Target, a transglutaminase C-terminal domain-containing protein from Tetrapoda: MGEPKQQRKLVAEISLKNPLSEPLTDCCFTVEGAGLIDGLVLKELDGPVEPGQDAKVRMDLMPQLSGLRKLVVNFESDRLKGVKGFKNIIIAPPPK

Starting binder, a 118-residue nanobody, numbered sequentially rather than by an antibody scheme: EVQLVESGGGLVQPGGSLRLSCTASGMINAPYGMGWYRQAPGNQRELAATIYSDGSTKYADSVKGRFTISRDKNTVYLQMNSLKPEDTAVYYCHLEILRRRRPSLDYWGQGTQVTVSS

Backbone model:
């Protein structure tokens, strides 16, 4: 439903392939995106990510602002720290 | 990046009161603690009061009964009553995002001076 300034729900999938030969444990994603989500979202995985497998999380985006927006992602685990990524997303202005 | 916007503070006579506030720039979608640490000149920064997302609170012994921490959405308030010269310090808003299996993520405000003097 397109209303002025209304959010249109989007689902983002965030993933990281384990590049190491050992499992990753205590995996955690921290996600921020001004105008895409309100504040900070923490996603913790319960189980290990085996070598070659993906650490994956899904989250809803609820865009508050139009234009070019950036979703910023930080990943940590027991063996990998400070892995950063981002995705540029273009949000259409609200319908008239 | 979470930012903390602080207000309040100032100069007050002994026995007076002040109210500090701190607002996080957005919602914190995780378990968290939010409150104040304080630092007097020449001392280490120490906890004054914290309120957690579950509503529980923690106070330093030196302020129990005089300070009350409360929360409304993403803003916390510290009501400081019966102020003493020993309460003179810079008060830093602190946000602690709790993680089950990792060290907490910590965010700090710029600090607010509180001076209790005649």

The site is a patch of strands and loops, with the target's hydrophobic L40, V41 and L42 flanked by its acidic D26, E32, D38, E44, D46 and E76. The binder's CDR1 pairs backbone to backbone with target L40, while CDR3 brings four arginines, R99 to R102, to the acidic residues. Every structure and effect on binding here is computed, not measured.

According to the structural model, G26L/R102Y leaves binding about the same, so the start remains the best design so far. In CDR1, L26 rests against target E32 and L40, where glycine only grazed the surface. In CDR3, Y102 stays against target D26 but gives up arginine's salt bridge to E76 and hydrogen bond to the S77 backbone. Other contacts shift too, so gains and losses may cancel.

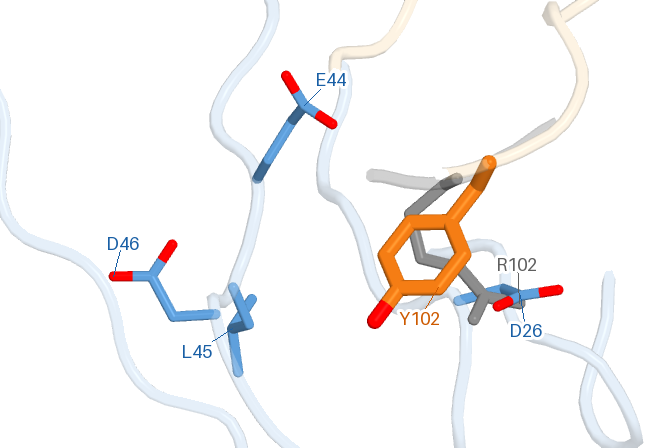
R102Y near target D26, E44, L45 and D46, with the old binder laid onto the new pose (old side chain gray, new orange, target blue). These views use one predicted model apiece and draw its polar contacts as dashes; the description keeps to bonds found in a majority of the models.

For N29G, predicted affinity falls sharply, and no reliable pose emerges. The asparagine in CDR1 hydrogen-bonds to the backbone of target D38 and L40 and lies against V41. Glycine has no side chain to offer, and its flexibility probably unsettles the backbone pairing too.

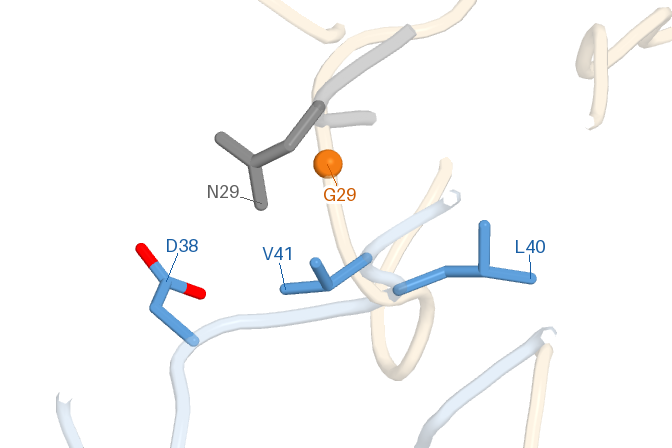
N29G laid onto the earlier pose, with target D38, L40 and V41.

The G26N mutant is judged computationally to bind about as well as the start. N26 gains a hydrogen bond to target E32, but the binder's V2, M27 and N29 lose contacts with target D38 or L40, which may offset it.

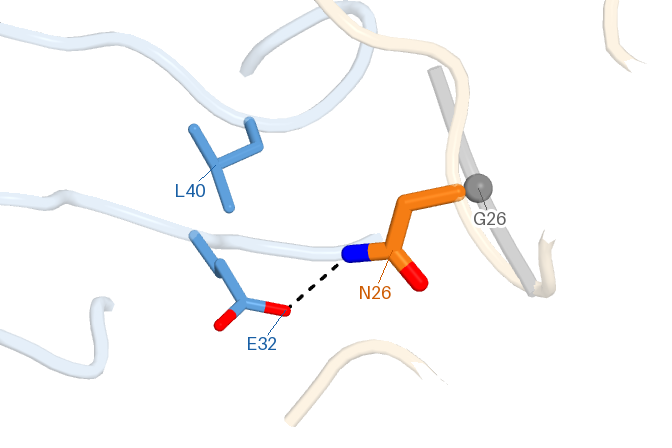
G26N with target E32 and L40, the old binder laid onto the new pose.

With R100K, the modelled grip stays much as it was. Lysine keeps the backbone hydrogen bond and packing with target E44, but loses the salt bridges to E44 and D46. Those bridges look dispensable, at least while the positive charge remains.

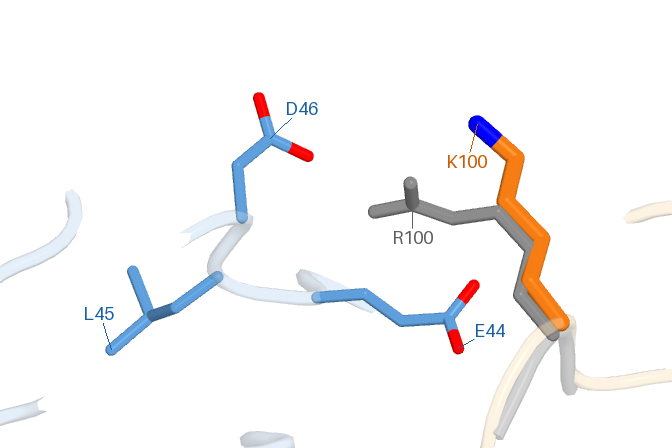
R100K with target E44, L45 and D46.

R99K/R100H: predicted binding deteriorates, and the pose becomes uncertain. The binder's R99 lies on target L42 and pairs with E76. Lysine may not match that reach, and histidine at 100 is mostly uncharged, so either change could be responsible.

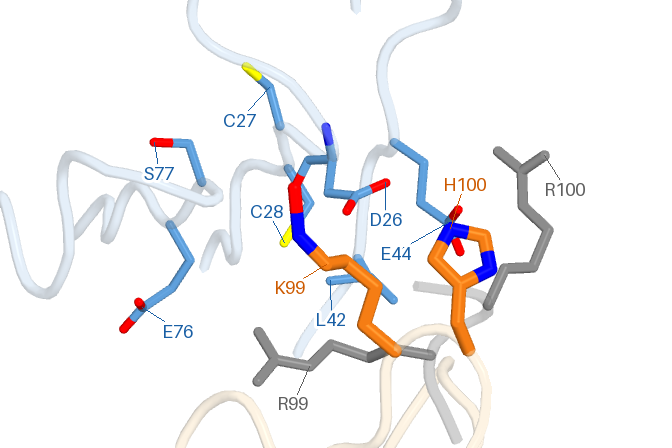
R99K/R100H with target D26, C28, L42, E44 and E76.

In the model, S56R has essentially no effect on binding. This CDR2 position makes no lasting target contact as serine or arginine, so the added charge has no partner.

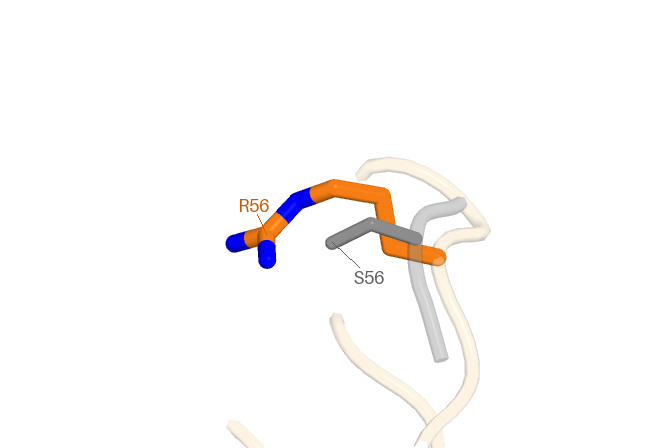
S56R, with no target residue close enough to draw.

For Y107T, predicted affinity improves, making this the best design so far. The tyrosine at the end of CDR3 only brushes target L40, and threonine makes no steady contact, while the binder's N29 now settles against L40. Removing the ring may help CDR1 seat itself, though the contacts don't establish that.

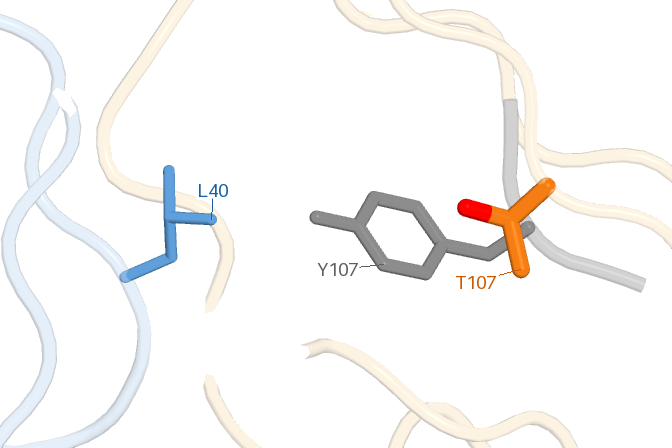
Y107T with target L40.

The R100K/R102N mutant is predicted to bind far worse than the Y107T design and has no dependable pose. Asparagine is short and neutral, a poor replacement for an arginine that lies against target D26 and E76 and bonds to E76 and S77. R100K was tolerated earlier, so I suspect R102N, but it isn't tested alone.

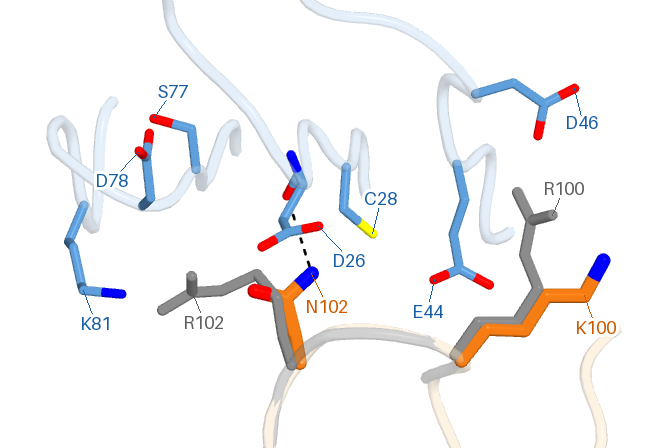
R100K/R102N with target D26, E44, D46, S77 and K81.

With M27K/N29V, the computed grip loosens. K27 stays against target D38 and adds a backbone bond to it. V29 keeps the backbone pairing with target L40 and contact with V41, but loses asparagine's side-chain hydrogen bonds, its packing on L40 and the backbone link to L42. The losses point to position 29, without isolating it.

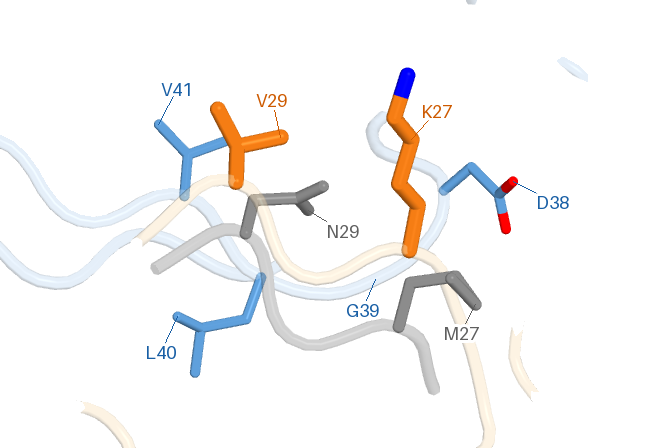
M27K/N29V with target D38, G39, L40 and V41.

R99N/R100N: modelled binding deteriorates badly, with no convincing pose. Long cations facing target E76, E44 and D46 both become short neutral amides, so reach and charge attraction presumably go together.

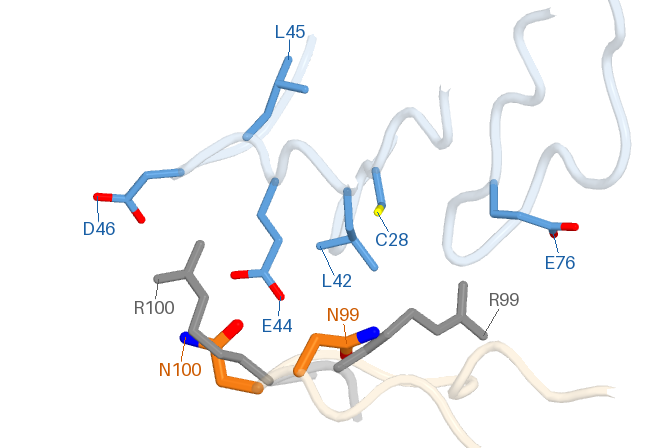
R99N/R100N with target L42, E44, D46 and E76.

According to the model, R101H leaves binding roughly unchanged. Arginine and histidine both simply rest against target D26. With no salt bridge to lose, this CDR3 position seems not to need its charge.

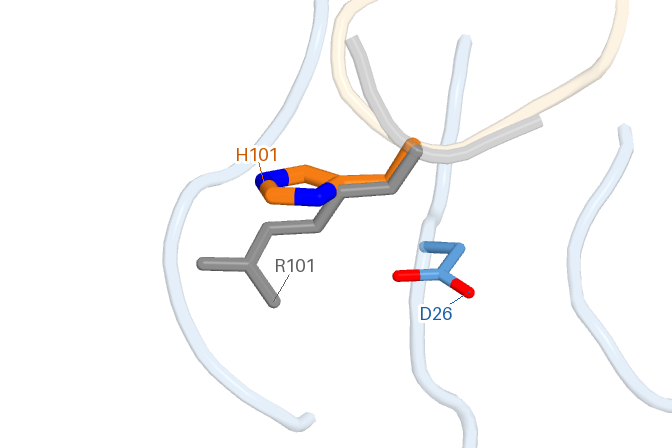
R101H with target D26.

For R102Y, now alone on the Y107T background, predicted affinity drops steeply and no trustworthy pose is found. Tyrosine cannot make arginine's salt bridge to target E76, and its ring may fit poorly. It was tolerated alongside G26L in the starting design, so context apparently matters.

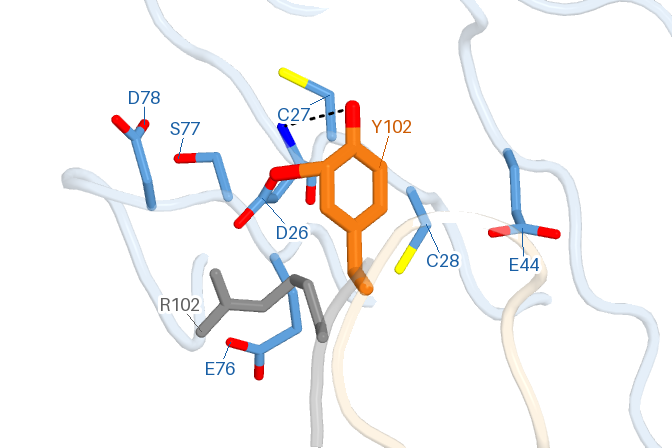
R102Y with target D26, C28, E76 and S77.

The R101H/R102L mutant is predicted to bind better and becomes the best design so far. H101 stays on target D26. L102 keeps the packing on D26 and E76, giving up the E76 salt bridge and S77 hydrogen bond but also removing a positive charge near target K81. A compact hydrophobic fit without that repulsion may be the gain. R101H alone was neutral, which points to leucine or the combination.

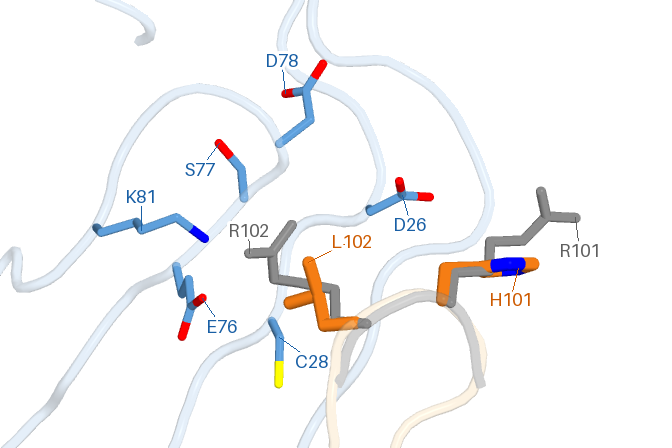
R101H/R102L with target D26, E76, S77 and K81.

With L98N, the predicted grip is greatly weakened and the pose is unresolved. L98 hardly reaches target L42, so direct contacts don't explain this. The leucine may support the shape of CDR3.

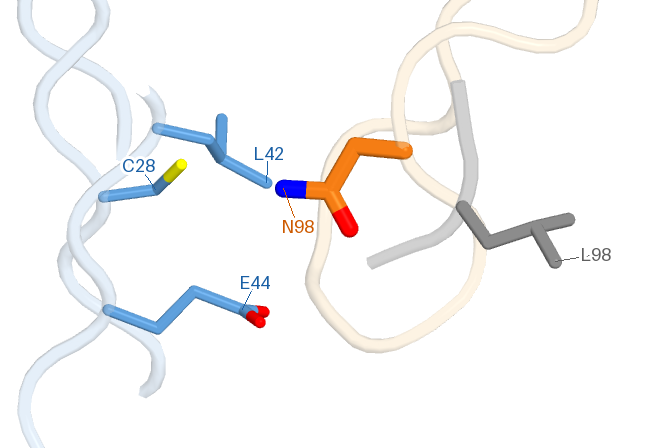
L98N laid onto the earlier pose, with target C28, L42 and E44.

L102F: computed binding declines from the best design so far. Phenylalanine keeps leucine's contacts with target D26 and E76 and also reaches C28 and S77. Touching more is not necessarily fitting better, and the ring may be too bulky here.

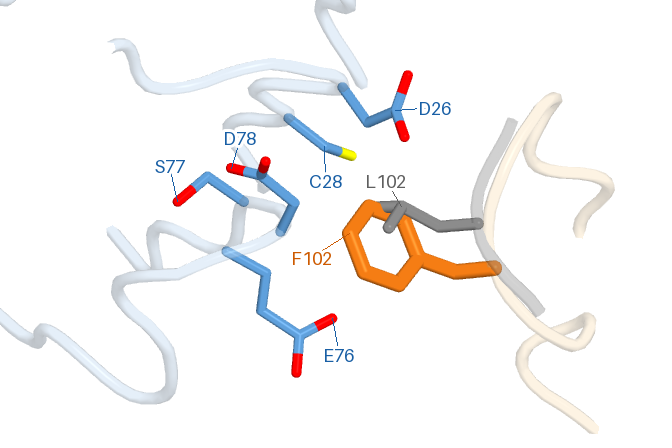
L102F with target D26, C28, E76 and S77.

In the model, A30F/I97L greatly decreases binding and yields no reliable pose. The binder's A30 sits on target L42, and its I97 on L40. Both stay hydrophobic, so shape is the likely problem, whether from the much larger ring, leucine's different branching or both.

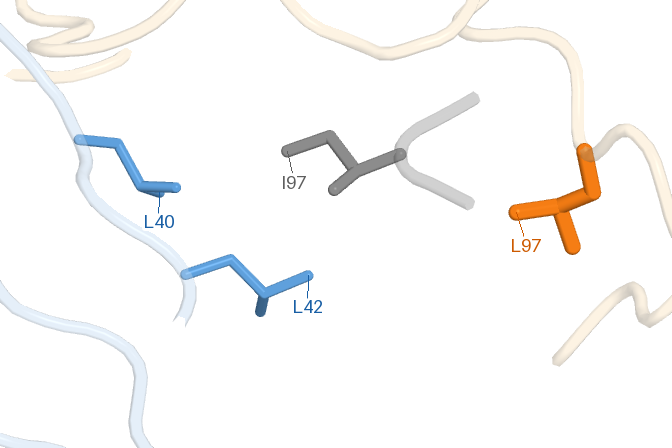
I97L laid onto the earlier pose, with target L40 and L42.

For N29Y, predicted affinity rises, giving a new best design so far. Tyrosine trades asparagine's side-chain bonds to the target backbone for a hydrogen bond to D38, lies across D38, L40 and V41, and keeps the backbone pairing with L40 and L42. The binder's M27 also gains a backbone bond to D38. A ring with a polar tip seems well matched to hydrophobic residues bordered by an acid.

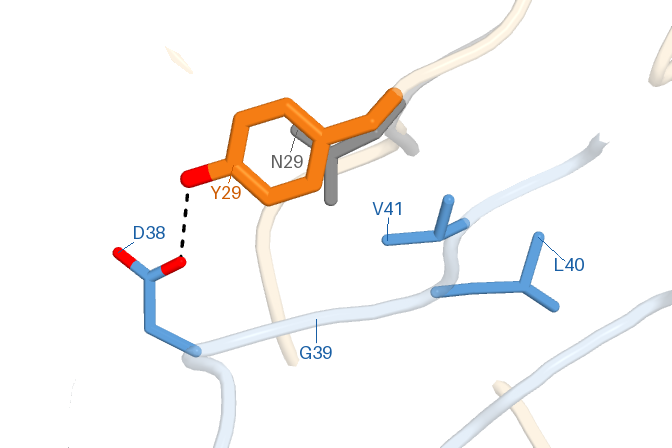
N29Y with target D38, G39, L40 and V41.

The Y29A/R99D mutant is computed to bind far worse, without a credible pose. Alanine removes the ring covering target D38, L40 and V41, while aspartate puts a negative charge where arginine paired with target E76. Either could be enough.

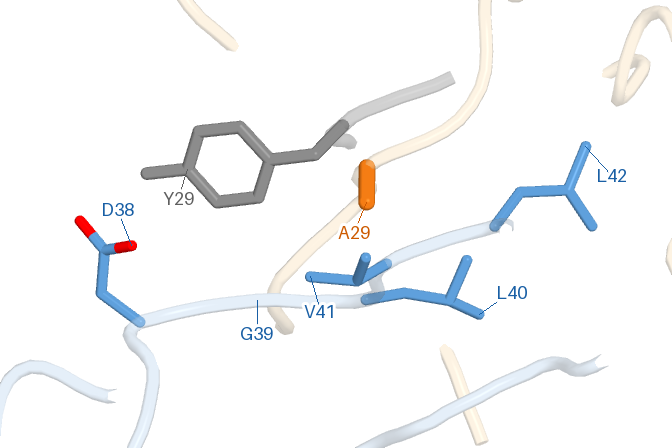
Y29A laid onto the earlier pose, with target D38, L40, V41 and L42.

With R99Y, the modelled grip loosens drastically, and again no pose is dependable. R99 lies along target C28 and L42 and forms a salt bridge with E76. Tyrosine offers bulk without charge, suggesting that arginine's slender reach and charged tip matter here.

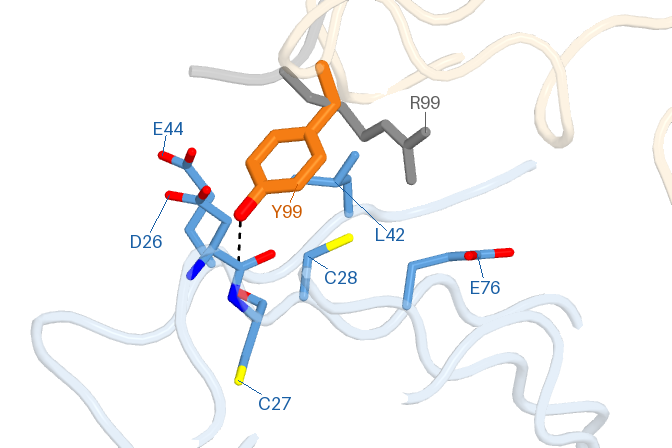
R99Y with target C28, L42, E44 and E76.

The best design overall carries N29Y/R101H/R102L/Y107T and is predicted to bind far better than the start, though its modelled interface is only moderately confident.

Final sequence: EVQLVESGGGLVQPGGSLRLSCTASGMIYAPYGMGWYRQAPGNQRELAATIYSDGSTKYADSVKGRFTISRDKNTVYLQMNSLKPEDTAVYYCHLEILRRHLPSLDTWGQGTQVTVSS

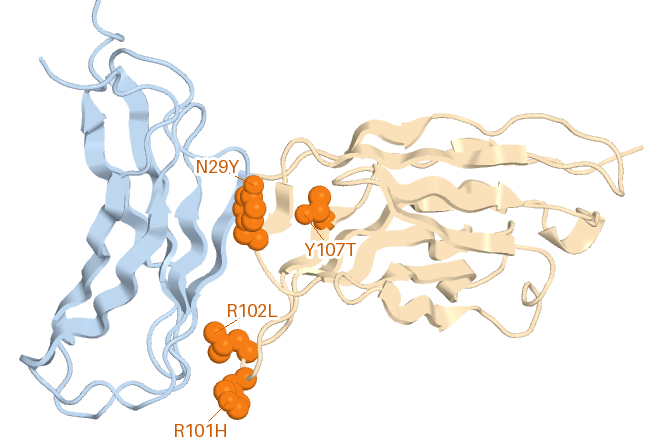
The final complex, target pale blue and binder pale orange, with side chains that differ from the start as orange spheres.

For this target, the predictions favor a CDR1 that pairs its backbone with target D38, L40 and L42, with tyrosine at binder position 29 covering D38, L40 and V41. Glycine there fares badly, as do the double mutants containing alanine or valine. The binder's A30 and I97, on target L42 and L40, are best left alone, as is L98 despite its slight contact.

In CDR3, the predictions favor arginine at 99 for target E76, since every mutant replacing it does worse. Position 100, by target E44 and D46, accepts arginine or lysine, and 101 accepts histidine. At 102, leucine alongside H101 does best against target D26 and E76, and aromatic rings are risky. Threonine beats tyrosine at 107, while the changes tried at 26 and 56 bring no gain. So even on this acidic surface, the model rewards positive charge only in particular places, and well-fitted packing around them.